Researcher: How can a small helical binder cover exposed hydrophobic side chains while satisfying the charged and polar groups among them? That is the problem at this largely helical site on a reverse transcriptase zinc-binding domain-containing protein from Artemisia annua.

The target sequence is: MRWGIQSVNRCYLCYNKAEDLDHLLFQCQFATEIWGKIKSLAEISGQGNNCNETINDMVNAGNGNNIMSVVRRLLLAAFVYNIWKERNGRIFRDVARSCEDVFKGMVETVKTRLMNLTVKDSVVVRRMERTGLLASGYQ

The starting minibinder, 69 residues long, is: DDKEEAKKKLKAVLQKILEPAKKGRPPTPEELRMLGAALVVVLDPDGGDKDVEELAEAVASLPEEFPRD

Predicted structure:
């Protein structure tokens, strides 16, 4: 599909609404399914549905130099990158992945990066092992 | 006050990353580094320069495929 032929500013992940920052990441049905899984994994309990509210939810979940705060930072960054990647894959390469596949890929990517970071809280590491972040595969 | 400025900067970086995406250009390592740095400022405001650099590098490497591990 050629971008220039369709002038409709519609989200290519859900096809329901105009594509802006708040919708693409935090309101789109596709994105919110993935973000919901991330919130459960990273223990973020807020109900934010836009960028400002989501940032506040992350601040409220916890701050500082501890592994859970680092995990939340990495997951948000990976989420942004992978939503971009999926959107552009659908538009420019005609390749689509499911929410589950995108989420699983994100988890693997974050696990790899997390292993290279310095962490100070062994209790939080054990919690992540119980939640499966350090284990293979989400099913 | 300073918290609100940090949050605005993070939102601005997110906007900056998504604008090239509309044209198909991938985020650059520098744009991803800026995202990582902005995340530390918001979520670890007492963090040192090394903490900022470490997370920024981790985020900048997100596009890389690992040949093995």
């Amino acid at each position: 599909m050629r971008w220039g032929i369709q002038s409709v500013n519609r989200c290519y992940l859900c096809y329901n609404k105009a594509e802006d920052l708040d919708h693409l990441l935090f309101q789109c049905q596709f994105a919110t399914e993935i973000w919901g899984k991330i919130k459960s994994l990273a223990e973020i309990s807020g109900q934010g549905n836009n960028c400002n509210e989501t940032i506040n939810d992350m601040v409220n979940a916890g701050n500082g130099n501890n592994i859970m705060s680092v995990v939340r930072r990495l997951l948000l960054a990976a989420f942004v990158y992978n939503i971009w990647k999926e959107r552009n894959g659908r538009i420019f390469r005609d390749v689509a992945r499911s929410c589950e596949d995108v989420f699983k890929g994100m988890v693997e990517t974050v696990k790899t990066r997390l292993m290279n970071l310095t962490v100070k809280d062994s209790v939080v590491v054990r919690r992540m092992e119980r939640t499966g972040l350090l284990a293979s595969g989400y099913q | 006050d300073d918290k609100e400025e940090a949050k605005k900067k993070l939102k601005a970086v997110l906007q900056k990353i998504l604008e090239p995406a509309k044209k198909g250009r991938p985020p650059t390592p520098e744009e991803l580094r800026m995202l990582g740095a902005a995340l530390v400022v918001v979520l670890d405001p007492d963090g040192g320069d090394k903490d900022v650099e470490e997370l920024a590098e981790a985020v900048a490497s997100l596009p890389e495929e690992f040949p093995r591990d």

Modeller: All three binder helices and several loop residues meet that surface. The structures and outcomes we discuss are computed, so they are plausible predictions that no measurement has confirmed. Each step modifies the incumbent, the best binder so far, and is judged against it.

Researcher: What does p.Val40Leu do in helix 2?

Modeller: It is predicted to impair binding severely, so the starting design stays. Binder Val40 only grazes target Arg73, and with leucine the binder cannot be placed reliably. The longer side chain may not fit, but that is an inference.

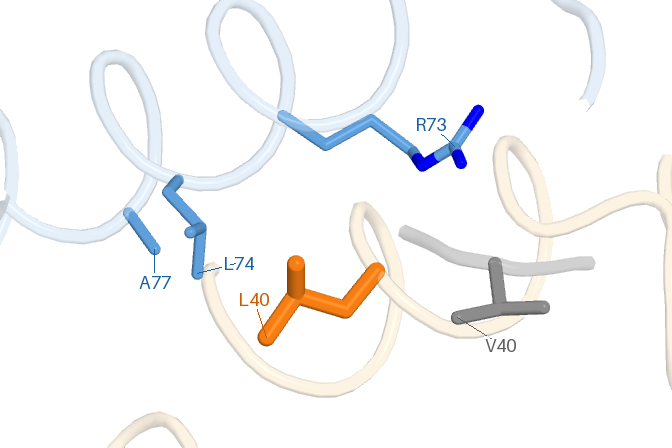
The p.Val40Leu site, with the old side chain gray, the new one orange, and target Arg73, Leu74 and Ala77 blue. In every panel, a dashed line is a polar contact in that particular model; the description keeps to bonds found in a majority of the models.

Researcher: And p.Leu18Tyr/p.Asp69Gln, in helix 1 and at the C terminus?

Modeller: The pair is expected to help and gives a new incumbent. Binder Leu18 rests against target Leu21, Leu24 and Leu25. Tyrosine keeps the first two, reaches target Glu19 and Asp20, and hydrogen-bonds to Glu19, although a few contacts elsewhere lapse. A ring bearing a hydroxyl plausibly suits this boundary between greasy and acidic surface. Binder position 69 makes no lasting contact either way, but the two effects are not separated.

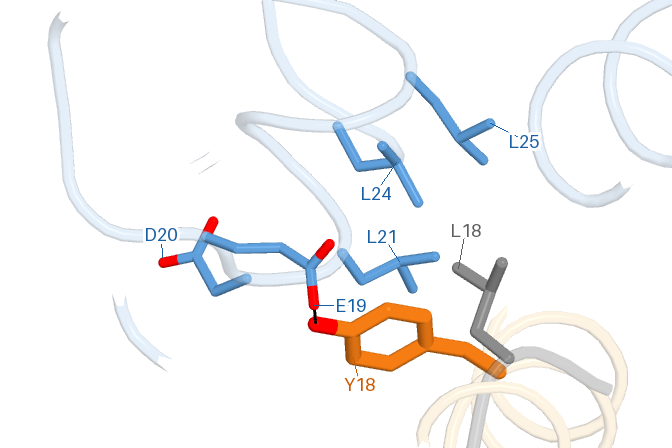
The p.Leu18Tyr substitution beside target Glu19, Asp20, Leu21, Leu24 and Leu25.

Researcher: What about p.Pro67Ala, in the tail after helix 3?

Modeller: That variant is less likely to bind, by the model, and is dropped. Alanine loses proline's contact with target Arg113, and the backbone hydrogen bonds linking binder Ser61 and Glu64 to that arginine also go. The tail finds other contacts, which suggests that proline's rigidity holds it in a more useful arrangement.

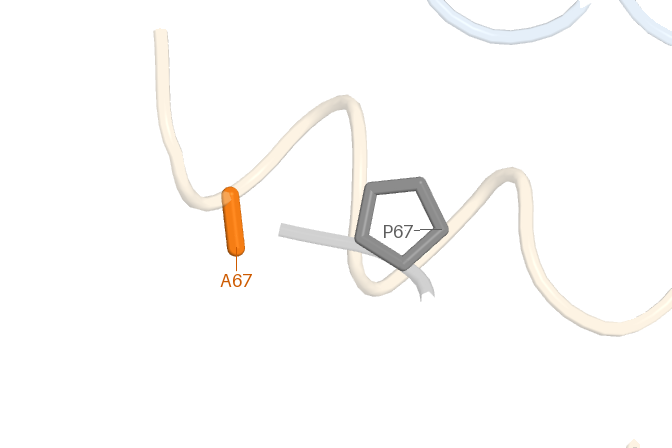
The p.Pro67Ala site, with the old binder laid onto the new pose.

Researcher: How does p.Glu64Ile fare in the same tail?

Modeller: It is expected to hurt greatly, so glutamate stays. Binder Glu64 has a backbone hydrogen bond with target Arg113, while the variant has no dependable bound arrangement. A branched hydrophobic residue might distort the loop, though the contacts cannot establish that.

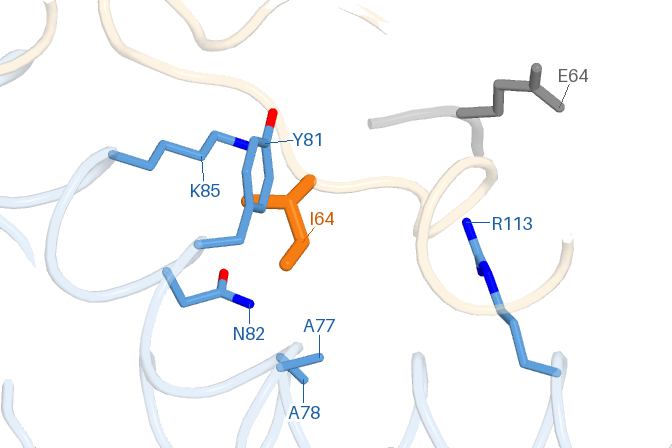
The p.Glu64Ile variant laid onto the earlier pose, near target Tyr81, Asn82, Lys85 and Arg113.

Researcher: What happens with p.Ala21Val, late in helix 1?

Modeller: Binding is predicted to improve, and valine is carried forward. Like alanine, it touches target Trp84, but of the backbone hydrogen bonds to target Trp84, Arg87 and Asn88, only the last remains. Valine may cover the indole ring better. Contacts also change along the helix, including a new salt bridge from binder Lys11 to target Asp22.

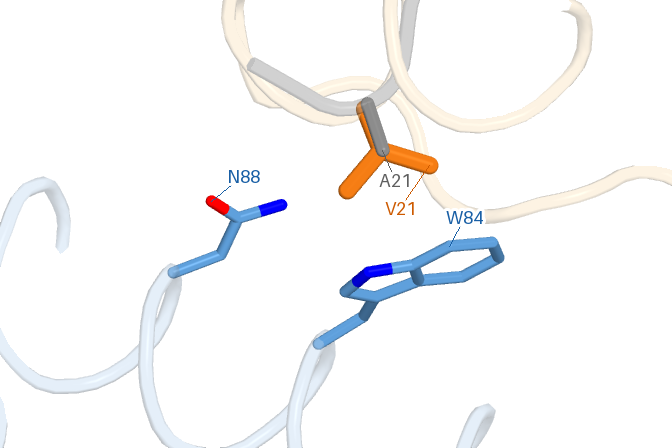
The p.Ala21Val substitution with target Trp84 and Asn88.

Researcher: And p.Glu54Asp/p.Pro63Leu, in helix 3 and the tail?

Modeller: Together they are expected to hurt, and neither is kept. Binder Glu54 brushes target Leu117 and Thr118, whereas aspartate sits near the like charge of target Asp121. Binder Leu63 still meets target Tyr81, but binder Leu32 and Leu62 lose that ring. Repulsion, a loosened tail or both could be responsible.

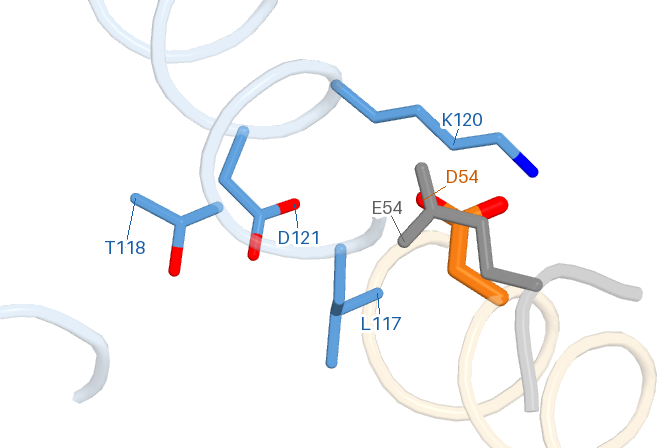
The p.Glu54Asp substitution near target Leu117, Thr118, Lys120 and Asp121.

Researcher: What does p.Pro26Met do in the loop after helix 1?

Modeller: Predicted binding is about the same, so the incumbent stands. Proline has no stable contact here, while methionine reaches target Tyr81, Trp84, Lys85 and Asn88. The contacts do not explain why that extra coverage brings no clear gain.

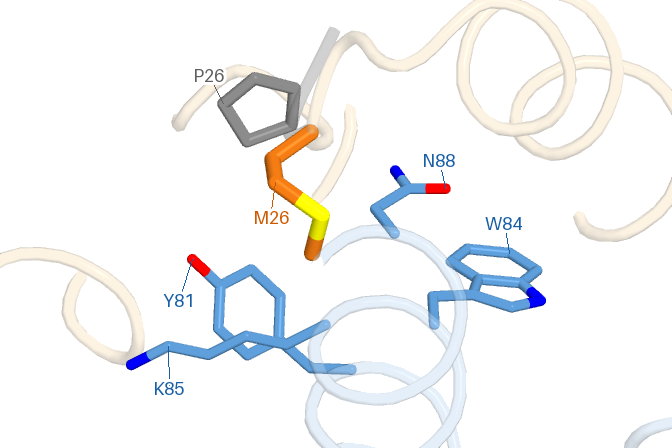
The p.Pro26Met substitution with target Tyr81, Trp84, Lys85 and Asn88.

Researcher: How about p.Leu62Thr/p.Gln69Tyr, at the ends of helix 3 and the chain?

Modeller: This pair is predicted to impair binding and is set aside. Binder Leu62 lies against target Ala77, Ala78 and Tyr81; the smaller, polar threonine touches target Thr109 instead. Hydrogen bonds to target Arg113 disappear too, while binder position 69 remains unengaged. Lost hydrophobic packing is a reasonable explanation, though not an isolated one.

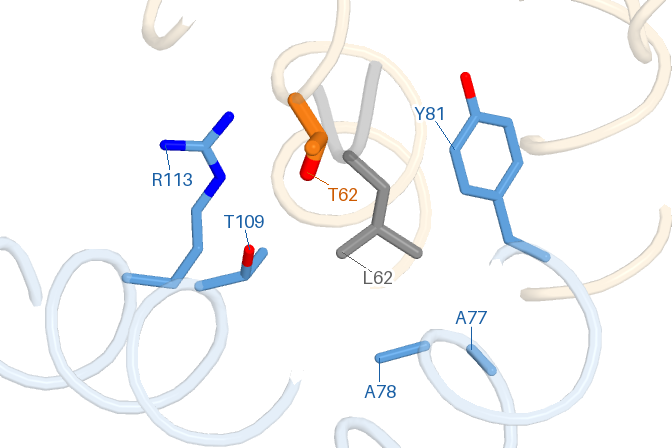
The p.Leu62Thr substitution among target Ala77, Ala78, Tyr81, Thr109 and Arg113.

Researcher: What comes of p.Lys11Ile in helix 1?

Modeller: By the model, this design is more likely to bind, and it becomes the incumbent. Lysine touches target Cys51 and forms a salt bridge with target Asp22. Isoleucine gives up the bridge and nestles against target Cys51, Asn52 and Ile55. Compact nonpolar packing may be worth more here than an ion pair competing with water. Elsewhere, binder Asp44 regains a salt bridge with target Arg73.

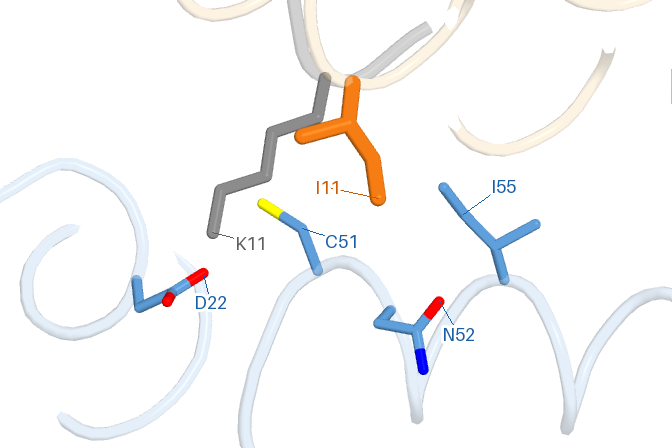
The p.Lys11Ile substitution beside target Asp22, Cys51, Asn52 and Ile55.

Researcher: And p.Asp51Lys/p.Pro63Leu, in helix 3 and the tail?

Modeller: The combination is expected to hurt, so it is discarded. Lysine meets target Asn65 more fully than aspartate does, but binder position 63 loses target Tyr81. The binder shifts, taking its Leu43 off target Met58 and Val59 and breaking the salt bridge to target Arg73. Either substitution could drive that movement.

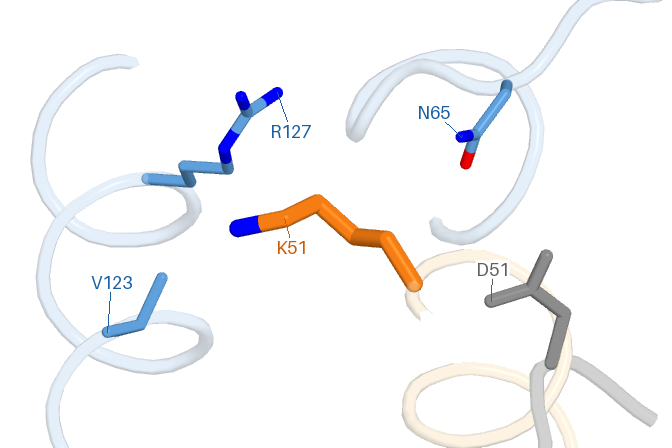
The p.Asp51Lys site near target Asn65, Val123 and Arg127, with the old binder laid onto the new pose.

Researcher: What about p.Tyr18Thr/p.Ala58Ser, in helices 1 and 3?

Modeller: That design is far less likely to bind, by the model, and the incumbent stays. Binder Tyr18 spans target Glu19, Asp20, Leu21, Leu24 and Trp84, and binder Ala58 touches target Arg113. The variant yields no trustworthy placement. Threonine probably cannot match tyrosine's reach, but serine, which favors helices less than alanine, may contribute.

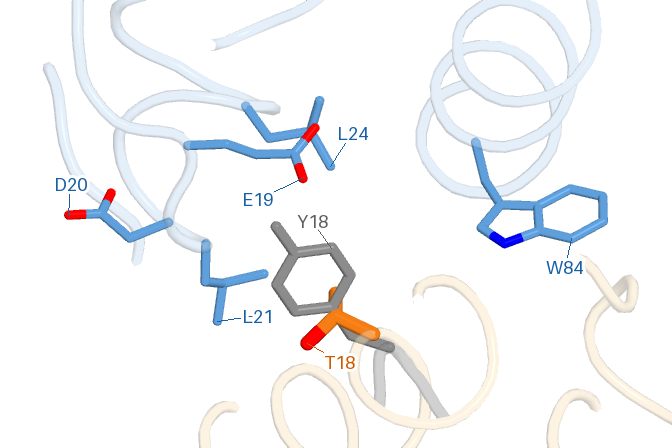
The p.Tyr18Thr substitution with target Glu19, Asp20, Leu21, Leu24 and Trp84.

Researcher: How does p.Ile17Gln/p.Pro63Phe fare, in helix 1 and the tail?

Modeller: It is predicted to impair binding sharply and is not retained. Glutamine keeps isoleucine's contact with target Trp84, though it offers the ring a more polar partner. Phenylalanine touches target Ala78 as well as Tyr81, but binder Leu62 loses that tyrosine, and binder Ser61 and Glu64 lose their backbone hydrogen bonds with target Arg113. Both sites may bear a cost.

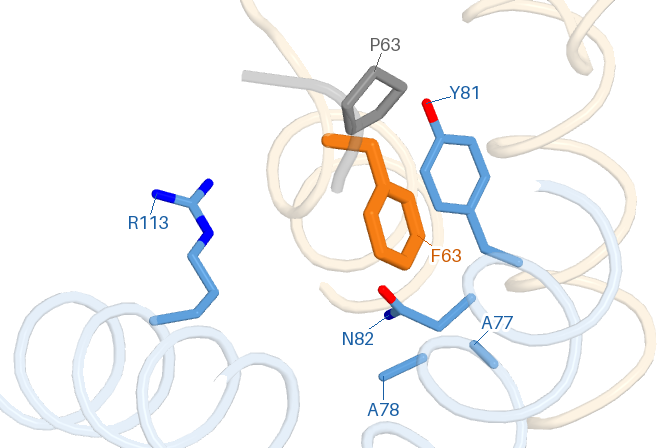
The p.Pro63Phe substitution near target Ala78, Tyr81, Asn82 and Arg113.

Researcher: And p.Ala58Val in helix 3?

Modeller: It is expected to make little difference, so alanine remains. Valine extends the contact with target Arg113 to target Leu74 and Leu117. Meanwhile binder Leu55 leaves target Leu74, and binder Pro67 leaves target Thr112 and Arg113. The added bulk seems only to redistribute the packing.

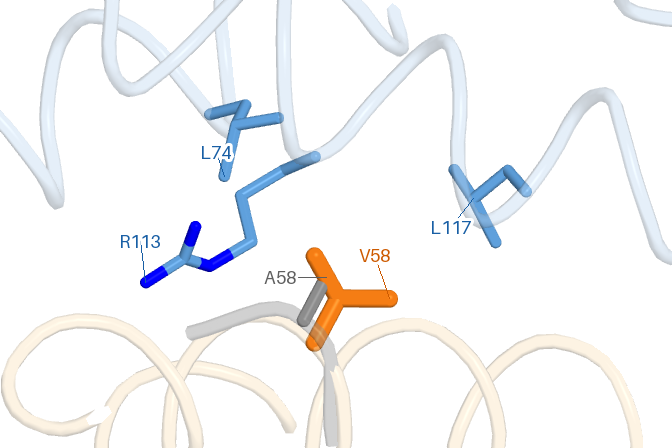
The p.Ala58Val substitution among target Leu74, Arg113 and Leu117.

Researcher: What does p.Ile17Tyr/p.Asp44Leu do, in helix 1 and the loop after helix 2?

Modeller: These substitutions are expected to hurt, and both are dropped. Binder position 17 touches target Trp84 with either side chain. Leucine keeps aspartate's neighbors, target Gly64, Asn65 and Arg73, but cannot form its salt bridge to the arginine. That suggests a useful role for the charge, although tyrosine's bulk could also matter.

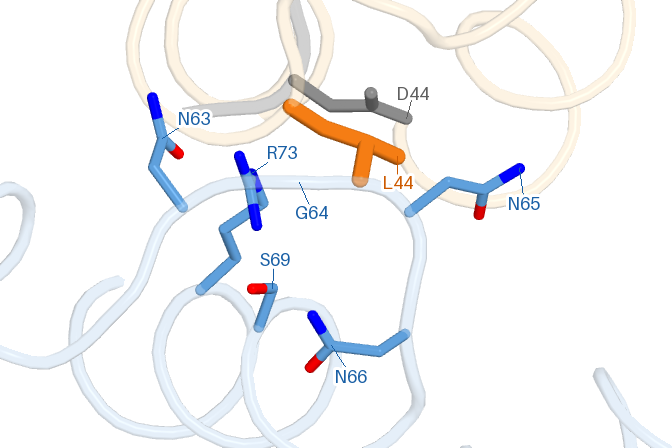
The p.Asp44Leu substitution beside target Gly64, Asn65 and Arg73.

Researcher: What about p.Lys22Asp, at the end of helix 1?

Modeller: The model makes binding much less likely, so lysine stays. It lies along target Arg87 and shares a backbone hydrogen bond with it. Aspartate holds no lasting contact, despite being opposite in charge to arginine, and binder Val21 loses target Trp84 and Asn88. Side-chain length and helix stability may matter more here than charge pairing.

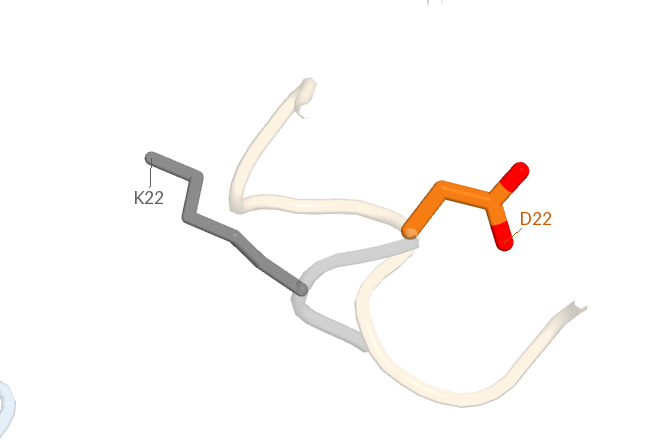
The p.Lys22Asp site, with the old binder laid onto the new pose.

Researcher: And p.Pro26Met/p.Leu39Ile, in the first loop and helix 2?

Modeller: This step is predicted to improve binding, and both substitutions enter the incumbent. Methionine again reaches target Tyr81, Trp84, Lys85 and Asn88, which proline does not. Isoleucine settles against target Arg73, Leu76 and Ala77, which leucine only skims. Methionine's neutral result alone points toward isoleucine or the combination, but that comparison involves an earlier incumbent.

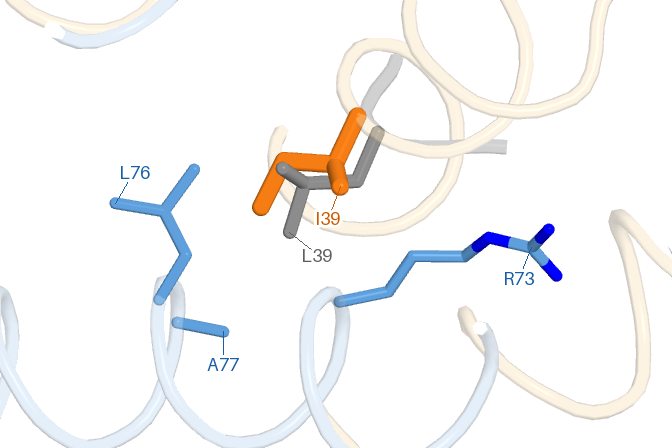
The p.Leu39Ile substitution with target Arg73, Leu76 and Ala77.

Researcher: What does the tail substitution p.Pro63Leu do by itself?

Modeller: It is expected to hurt, so proline is kept. Both residues touch target Tyr81, and binder Phe66 even gains contacts with target Tyr81 and Asn82, so lost contacts do not explain it. Proline's restriction of the backbone may be what counts, consistent with the earlier pairs that replace it.

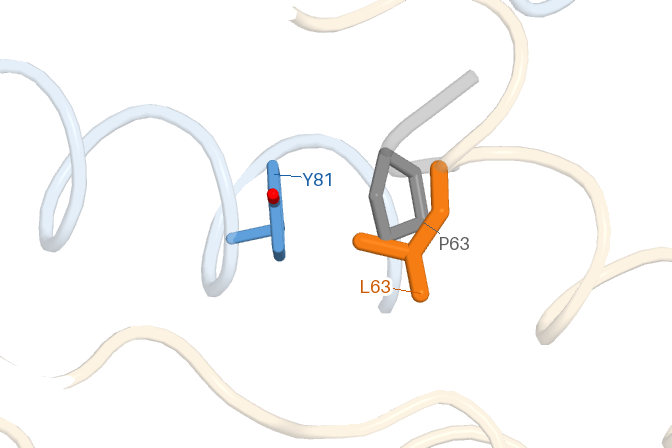
The p.Pro63Leu substitution beside target Tyr81.

Researcher: How about p.Lys3Arg, early in helix 1?

Modeller: The variant is about as likely to bind, by the model, and is not adopted. Arginine rests on target Val59, which lysine scarcely reaches. The charge is conserved, and this peripheral contact appears to add little.

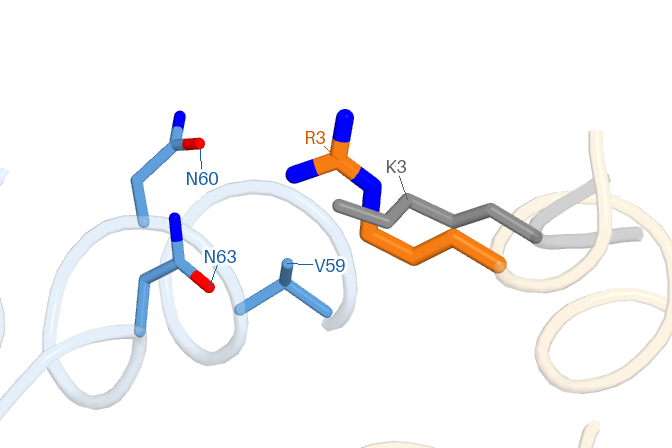
The p.Lys3Arg substitution near target Val59, Asn60 and Asn63.

Researcher: And p.Pro63Leu/p.Phe66Leu, both in the tail?

Modeller: They are predicted to impair binding, leaving the incumbent in place. Binder position 63 moves from target Tyr81 to Ala77, and the previously unengaged binder position 66 takes up the tyrosine. Helix 3 contacts rearrange, and binder Ser61 loses a hydrogen bond to target Arg113. This again fits a structural role for proline, with the second substitution's share unknown.

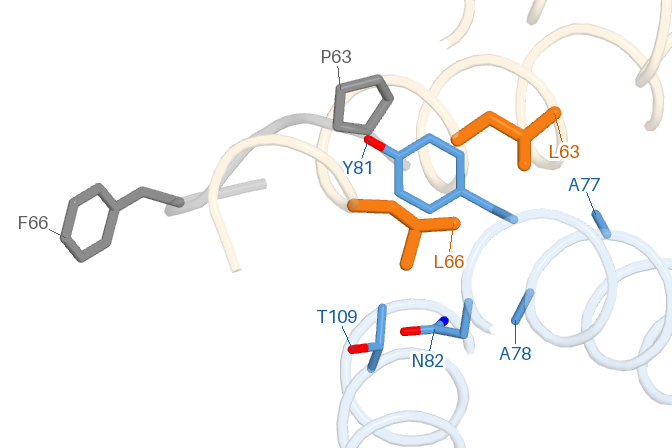
The p.Pro63Leu/p.Phe66Leu sites near target Ala77, Tyr81 and Thr109, with the old binder laid onto the new pose.

Researcher: Which design is best overall?

Modeller: The one carrying p.Lys11Ile/p.Leu18Tyr/p.Ala21Val/p.Pro26Met/p.Leu39Ile/p.Asp69Gln. By the model, it is far more likely to bind than the starting design, and its interface is predicted with confidence.

Its sequence is: DDKEEAKKKLIAVLQKIYEPVKKGRMPTPEELRMLGAAIVVVLDPDGGDKDVEELAEAVASLPEEFPRQ

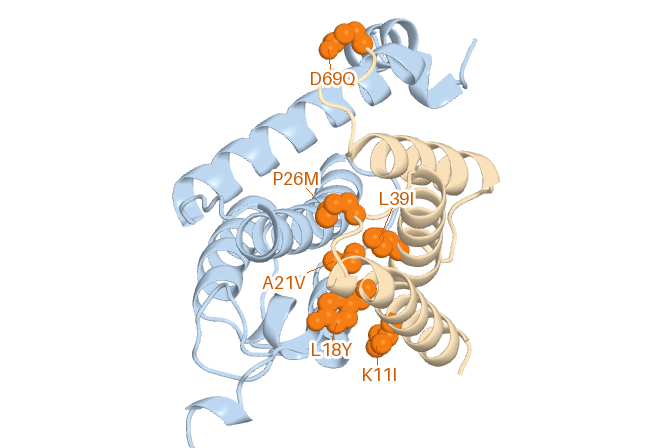
The whole final complex, with the target pale blue, the binder pale orange and the side chains that differ from the start as orange spheres.

Researcher: What does this target want from a binder?

Modeller: Along helix 1, the predictions favor branched hydrophobic residues: binder Ile11 against target Cys51 and Ile55, and binder Ile17 and Val21 against target Trp84. They also favor binder Tyr18 where the target's leucines meet its Glu19, and the long binder Lys22 beside target Arg87.

Across the middle, the favored design puts nonpolar binder Ile39, Leu43 and Leu62 on the target helix running through Arg73, Ala77 and Tyr81, with binder Asp44 offering that arginine a negative charge. Support for binder positions 17, 18, 39, 44 and 62 comes from paired substitutions, and for 43 from contacts alone, so it is less certain.

In the tail, the predictions favor keeping binder Pro63, Glu64 and Pro67, apparently to preserve the shape that meets target Tyr81 and Arg113. They argue against leucine at binder positions 40 and 63, aspartate at 22 and isoleucine at 64, while larger residues at 3 and 58 bring no clear benefit. Added packing looks useful mainly where it leaves the binder's backbone and polar anchors undisturbed.